The target is Carrier domain-containing protein, with the sequence: MERNEVLEQLQGIFRSVLNEPELQLNFDMSTNDIDNWDSITNMTIISEIESRYGIHFKMRDIIKSKNVGDMCDVIIRNS

The starting antibody Fv, numbered sequentially along each chain, is: VH: QVQLVQSGAEVKKPGASVKVSCKAFGYDFTTQRLHWVRQAPGQGLEWVGWIKPKRGNTNYAQKFQGRVTMTRDTSISTAYMELSRLRSDDTAVYYCARGFQNLFSGLIWGQGTMVTVSS VL: DIQMTQSPSSVSASVGDRVTIACRASESIFYFPNWYQQRPGKAPQLLIMAEAILHSGVPSRFSGSGSGTDFTLTINSLQPEDFATYYCQQISSSAVTFGGGTKLEIK

This is the structural model for those sequences.
């Protein structure tokens, strides 16, 4: 699965969970860039990703993910 | 070598304001939240709020709403916390602390700024 | 907001002892808390990140554990430099909260 393909799917998840239908997600974005992306909404985002891809995020992977790009890479690595 | 360097100690009278600065070194100032935490003598740690330096947006603890203002100047990688209408129970060491880029990493702290409020 | 209650508030121990410090959350938390060490007159220093990951340069005698509402910091074979105050920090809500602290004193 290509990194850009995963990004497009994450954009859909982020738009839905954060109630931000116009959000344009990119690999460098972090919680510093997206106001509604906080620790609470991140739990929901992770849950949606796990359901979508049939994977389980290890807490270590969650903690080490600095931005959207890192999240994409975890998904690819575990799919 | 990430480092946060804070302004010097302040002595203020009740009713005054204080503005503490925090200059960041060793990282891109705009990529990380900056927290302010205070500690009264002999007491625990109390979160005041955070600022996201990129956009300047803030989140203040309810106790400080209406009295605290957090700002920054990205051109000099410096954050500021101003606390107004000071009273004696605002006497504390005020720390700035940087989070990592993700939500879950711990804080890296400045050296602290002692603010003493006395009549 | 999620309240963090630390216990004990202070503990006396000798060099070489094993010490355990508890931190209890007011509700079940998803993210493991961070832990900080504060030596007298100094700023707090990050000790343990969530999932009990030791911060760079932290000795292996420090460990974190727990789940749900109950979390612990353990120091095996206490050293003179470990006499300090320890704080837990929850990261599972939008507001940051700290435990009240546990002061570790030399017996």
């Amino acid at each position: 699965m290509e990194r850009n393909e995963v990004l497009e799917q994450l954009q859909g998840i982020f738009r839905s969970v954060l109630n931000e239908p116009e959000l344009q997600l990119n690999f460098d974005m972090s919680t510093n860039d997206i106001d509604n992306w906080d620790s609470i909404t991140n739990m929901t985002i992770i849950s949606e990703i796990e359901s979508r891809y049939g994977i389980h995020f290890k807490m270590r992977d969650i903690i080490k993910s600095k931005n959207v790009g890192d999240m994409c890479d975890v998904i690819i690595r575990n799919s | 070598q990430v480092q946060l360097v804070q302004s010097g100690a302040e002595v203020k009278k009740p009713g005054a304001s204080v503005k503490v600065s925090c200059k960041a070194f060793g990282y891109d100032f705009t990529t990380q939240r900056l927290h302010w935490v205070r500690q009264a003598p002999g007491q625990g740690l109390e979160w005041v709020g955070w600022i996201k330096p990129k956009r300047g947006n803030t989140n203040y603890a309810q106790k400080f709403q209406g009295r605290v203002t957090m700002t920054r100047d990205t051109s000099i990688s410096t954050a500021y916390m101003e606390l107004s209408r000071l009273r004696s129970d605002d006497t504390a060491v005020y720390y700035c602390a940087r989070g990592f880029q993700n939500l879950f990493s711990g804080l890296i702290w400045g050296q602290g700024t002692m603010v003493t409020v006395s009549s | 907001d999620i309240q963090m209650t630390q216990s004990p508030s202070s503990v006396s121990a000798s060099v070489g002892d094993r010490v355990t410090i508890a931190c209890r959350a007011s509700e079940s938390i998803f993210y493991f808390p961070n832990w900080y060490q504060q030596r007298p007159g100094k700023a707090p220093q990050l000790l343990i990140m969530a999932e009990a990951i030791l911060h760079s340069g932290v000795p292996s005698r420090f460990s974190g554990s727990g789940s749900g509402t109950d979390f612990t910091l353990t120091i095996n074979s206490l050293q003179p430099e470990d006499f300090a105050t320890y704080y837990c920090q929850q990261i599972s809500s939008s507001a940051v909260t700290f435990g009240g602290g546990t002061k570790l004193e030399i017996k």

All structures and binding effects described here are predicted by computation, and none is measured in a laboratory.

## Mutant 1: VH Q32S

The starting design is the first template. Its VH Q32, in CDR-H1, only grazes target N32, and Q32S shortens this polar side chain. Computed binding stays about the same, and the template keeps glutamine. Serine is just as marginal a contact, while a backbone hydrogen bond to target N32 moves from VH T30 to VH T31, apparently an even trade.

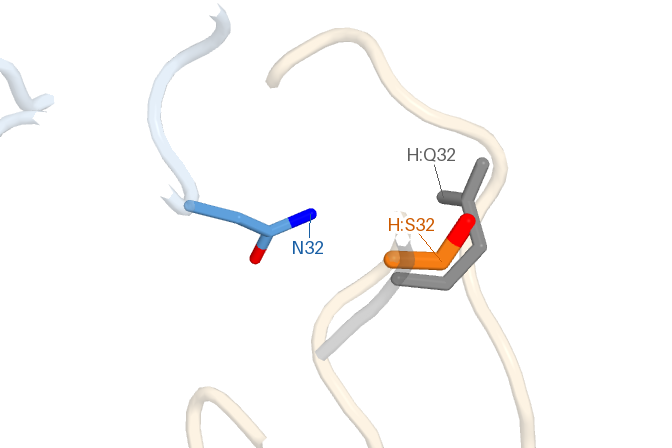
VH Q32S is shown beside target N32, with the old side chain gray, the new one orange and the target blue. Here and below, any dashes link polar atoms that lie close in one sampled model; some don't hold up in repeat predictions, and the text doesn't count them.

## Mutant 2: VL A52D

VL A52, in CDR-L2, has no lasting contact with the target, and A52D gives it a negative charge. Computed binding goes up, and this mutant becomes the template. The aspartate forms a salt bridge with target R60, and VL F32 gains contact with target M59. The new charge pair is the likely source of the gain.

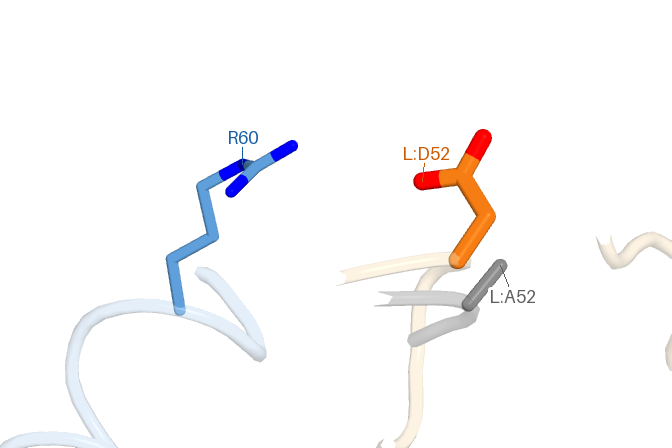
VL A52D is shown with target R60.

## Mutant 3: VH Q101F

In CDR-H3, VH Q101 rests against target K66. Q101F replaces its amide with an aromatic ring. Predicted binding is essentially unchanged, so the substitution is set aside. Phenylalanine lies against the same lysine and seems to offer no advantage. Elsewhere, VL I53 reaches target K64 as VL F32 leaves target M59.

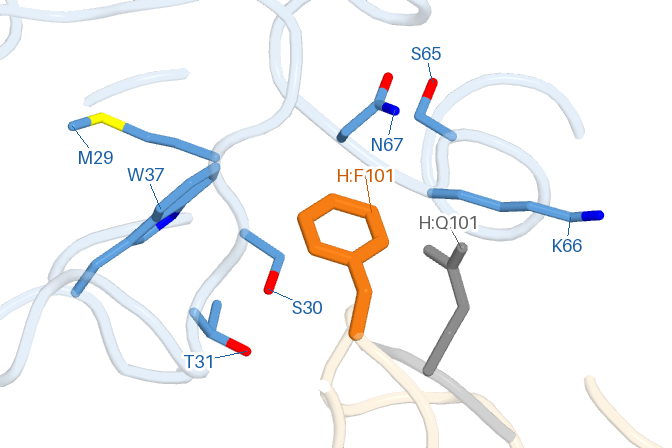
VH Q101F is shown among target residues including W37, S65, K66 and N67.

## Mutant 4: VH R55Y

VH R55, in CDR-H2, forms a salt bridge with target D35, and R55Y puts a neutral ring in its place. The result is a predicted loss, and arginine stays. Tyrosine merely brushes target N32. Several other contacts shift, but the simplest explanation is that the acidic D35 has lost a positive partner.

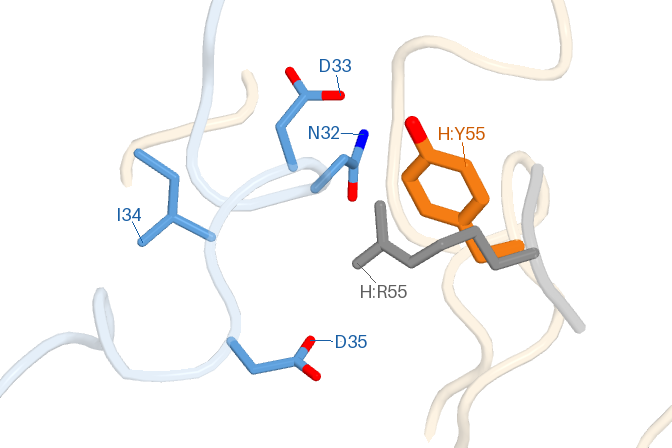
VH R55Y is shown with target N32, D33, I34 and D35.

## Mutant 5: VH N57K

VH N57 hydrogen-bonds to the same target D35, and N57K adds a positive charge to CDR-H2. The substitution is predicted to improve binding and joins VL A52D in the template.

The new lysine lies against D35 without forming a salt bridge. Nearby, VH K52 gives up its salt bridge to D35 and its contact with target N32, gaining hydrogen bonds to the backbone of target D35 and W37. The benefit may come from this rearrangement, from extra positive charge near an acidic patch, or from both.

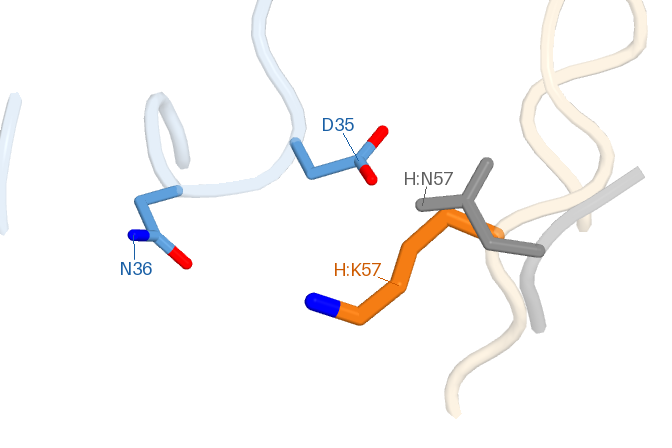
VH N57K is shown near target D35 and N36, with the old binder laid onto the new pose.

## Mutant 6: VH K52Y

VH K52 now hydrogen-bonds to the backbone of target T31, I34, D35 and W37, and to the T31 side chain. With K52Y, computed binding goes down, so the template is unchanged. Tyrosine instead touches target N32 and bonds to its backbone. A rigid ring probably cannot replace a flexible lysine whose charged tip fits among backbone carbonyls.

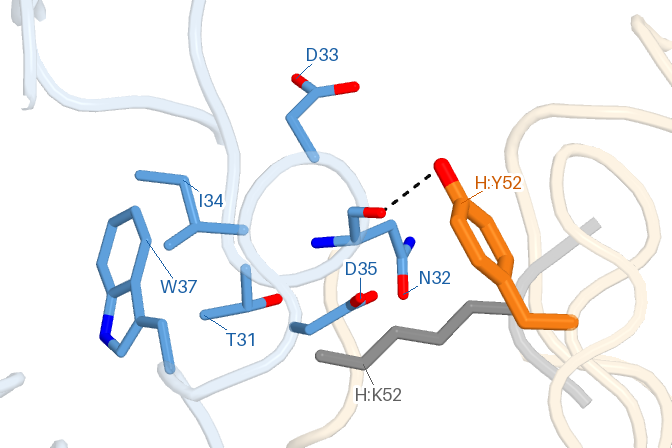
VH K52Y is shown with target T31 through D35 and W37.

## Mutant 7: VL A50L

VL A50, in CDR-L2, sits against target I63, and A50L enlarges it. This is predicted to impair binding, and alanine is retained. Leucine touches both M59 and I63 of the target, but target R60 loses its salt bridge with VL D52 and its contact with VL I53. The added bulk seems to cost the neighbors more than it contributes.

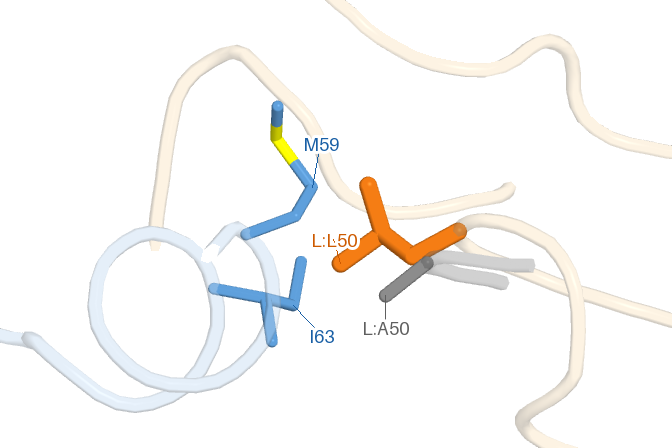
VL A50L is shown with target M59 and I63.

## Mutant 8: VH T31I and VL F30Y

This mutant pairs T31I in CDR-H1 with F30Y in CDR-L1. VH T31 bonds through its backbone to target N32, while VL F30 lies against target M43, I46 and I62. The pair gives a predicted loss, and neither is kept.

Isoleucine preserves the backbone bond. The new tyrosine contacts target M43, M59 and I62, and its neighbor VL Y31 loses hold of target S39. A hydroxyl may sit poorly on this hydrophobic patch, but the effects of the two substitutions cannot be separated.

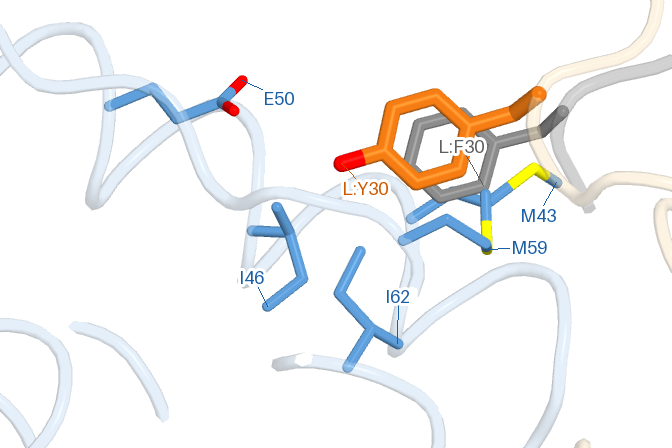
VL F30Y is shown with target M43, I46, E50, M59 and I62.

## Mutant 9: VL Y31R

VL Y31, in CDR-L1, nestles against target S39, M43 and M59 and hydrogen-bonds to target N42 and the S39 backbone. Y31R swaps its ring for a long, charged side chain. Computed binding goes down sharply, and tyrosine stays. The mutant cannot be placed reliably on the target, so its contacts are unknown. Plausibly, a charge is unwelcome beside the methionines.

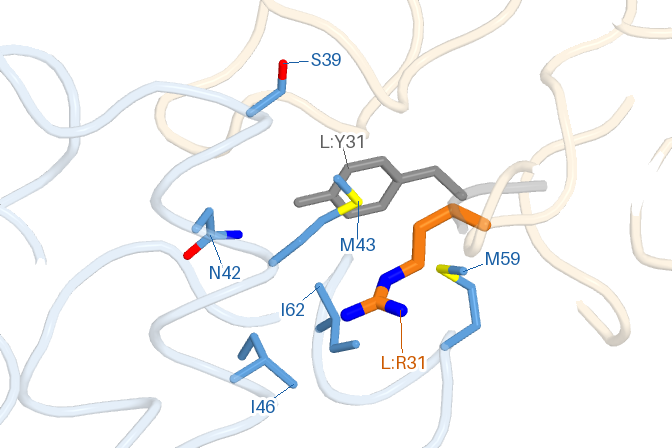
VL Y31R is shown with target residues including S39, N42, M43 and M59.

## Mutant 10: VH S105L

VH S105, in CDR-H3, makes only glancing contact with target I63, and S105L makes it larger and hydrophobic. Computed binding holds level, leaving the template as it is. Leucine does settle against I63, and VH N102 gains a bond to the backbone of target K64. These added contacts do not explain the flat result.

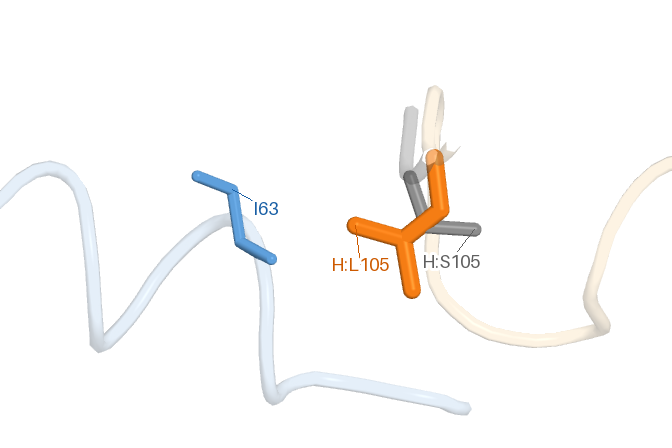
VH S105L is shown with target I63.

## Mutant 11: VH K52R

K52R keeps the positive charge of VH K52, the lysine bonded to the backbone of target T31, I34, D35 and W37. It is predicted to impair binding and is not carried forward. Arginine forms a salt bridge with D35 but retains backbone bonds only to T31 and W37. Together with K52Y, this suggests that the fit of lysine against the backbone matters more than charge alone.

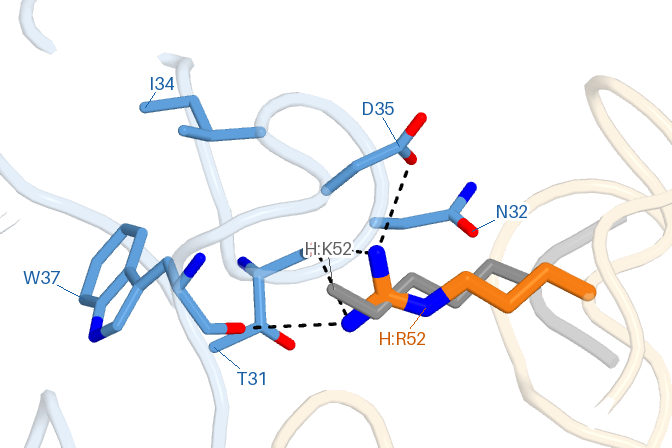
VH K52R is shown with target T31, N32, I34, D35 and W37.

## Mutant 12: VL F30W and VL S92V

F30W enlarges the VL ring that contacts target M43, I46 and I62, while S92V alters a CDR-L3 serine that skims target M43. The predicted loss is large, and both are dropped.

Tryptophan keeps only the M43 contact, and valine bonds through its backbone to target S39. Across the interface, VH K52 loses its bonds to target I34 and W37. The bigger ring may fit badly and shift the binder, though valine could share the blame.

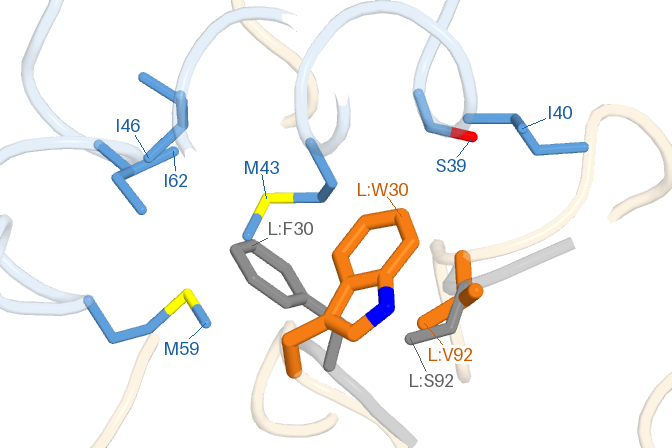
VL F30W and S92V are shown with target residues including S39, M43, I46 and I62.

## Mutant 13: VL Y31I

VL Y31 combines hydrogen bonds to target S39 and N42 with packing against S39, M43 and M59. Y31I offers a purely hydrophobic replacement. Computed binding goes down steeply, and the template keeps tyrosine. Isoleucine reaches only M59, and VL F30 loses target I62. Since arginine also fares badly, the site probably needs both the ring and the hydrogen bonding of tyrosine.

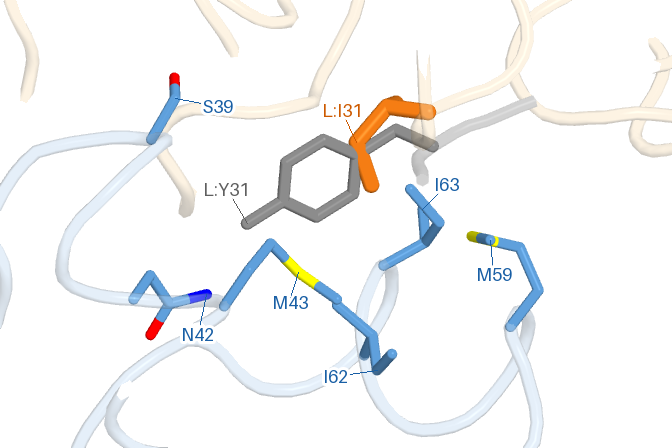
VL Y31I is shown with target residues including S39, N42, M43 and M59.

## Mutant 14: VH Q32R and VH R33T

In CDR-H1, VH Q32 and R33 both lightly touch target N32, and R33 also grazes target S39. Q32R with R33T effectively moves the arginine back one position. The outcome is a large predicted gain, and both enter the template.

Each new residue still only brushes N32. The contact changes are in CDR-H3, where VH N102 gains hydrogen bonds to the backbone of target I62 and S65, and VH L103 leaves target W37 to take over target D38 from VH F104. The pair may act indirectly by letting CDR-H3 seat better, but neither substitution can be credited alone.

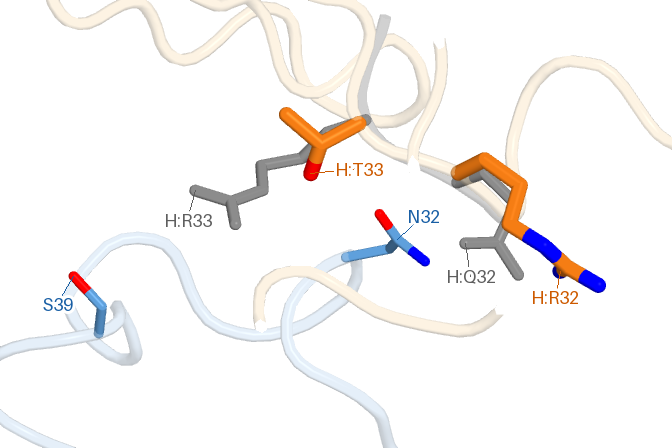
VH Q32R and R33T are shown with target N32 and S39.

## Mutant 15: VH R55N

In this template, VH R55 lies along target D33 and D35 and forms a salt bridge with the latter. R55N makes it short and neutral. This is predicted to impair binding severely, so arginine remains. Asparagine manages just a hydrogen bond to D35. As with R55Y, the likely cause is the loss of a long, positive side chain facing the aspartates.

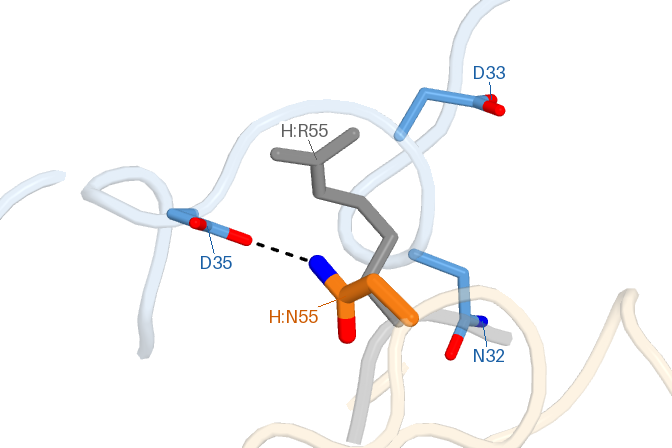
VH R55N is shown with target N32, D33 and D35.

## Mutant 16: VH F104G

VH F104, in CDR-H3, contacts target T31, S39, N42 and I62, and F104G removes its side chain. Computed binding goes down, and the template stands. Glycine makes no persistent contact, and VH N102 loses its bond to target I62. VH L103 reaches target N42, but apparently cannot make up for the missing ring. Glycine may also loosen the loop.

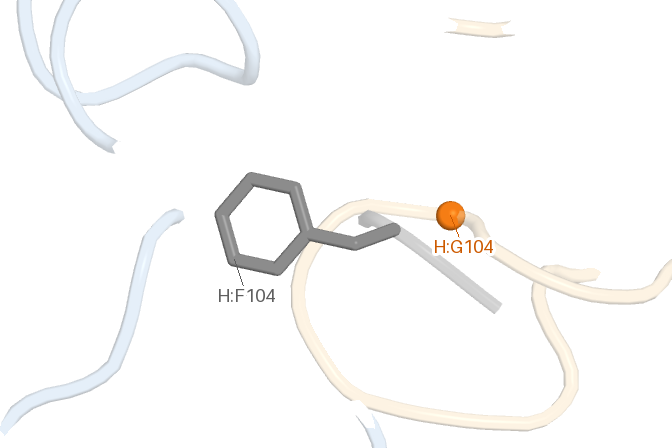
VH F104G is shown with the old binder laid onto the new pose and no target residue near enough to draw.

## The resulting design

The best design is mutant 14, which carries VL A52D and VH Q32R, R33T and N57K. It shows a large predicted gain over the start, and its interface is modelled with confidence.

Its sequence is: VH: QVQLVQSGAEVKKPGASVKVSCKAFGYDFTTRTLHWVRQAPGQGLEWVGWIKPKRGKTNYAQKFQGRVTMTRDTSISTAYMELSRLRSDDTAVYYCARGFQNLFSGLIWGQGTMVTVSS VL: DIQMTQSPSSVSASVGDRVTIACRASESIFYFPNWYQQRPGKAPQLLIMAEDILHSGVPSRFSGSGSGTDFTLTINSLQPEDFATYYCQQISSSAVTFGGGTKLEIK

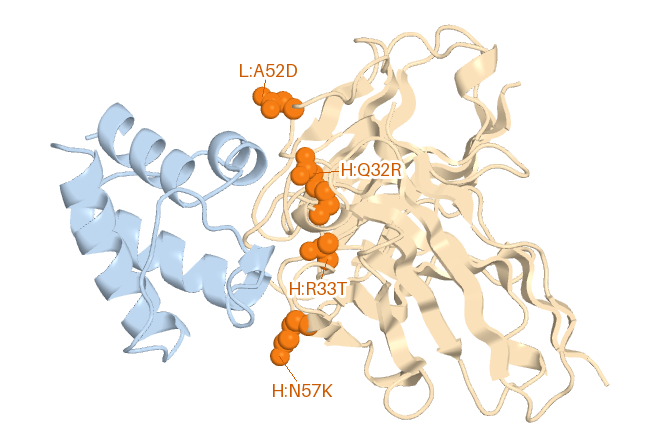
The final complex is shown with the target pale blue, the binder pale orange and the side chains that differ from the start as orange spheres.

## What this target wants

The predictions favor positive side chains in CDR-H2, facing target D33 and D35. VH K54 and R55 supply the salt bridges, and lysine is preferred to asparagine at VH position 57. VH position 52 favors lysine, which bonds to the target backbone, over either arginine or tyrosine.

Around target M43, I46, M59 and I62, the predictions favor well-fitted aromatic residues. VL Y31 both packs and hydrogen-bonds, and VH F104 spans target T31, S39, N42 and I62. VL F30 also appears worth keeping, although its replacements come only in double mutants.

VH N102 holds the backbone of target I62, I63 and S65, possibly helped by the VH R32 and T33 pair. In CDR-L2, the favored residues are a small alanine at position 50 and an aspartate at 52 near target R60, though that salt bridge is not among the final model's main contacts.

For predicted binding, the changes to avoid are neutralizing VH R55, replacing VH K52, removing the rings of VL Y31 or VH F104, and adding bulk at VL A50. Extra hydrophobic surface at VH positions 101 and 105 brings no computed benefit.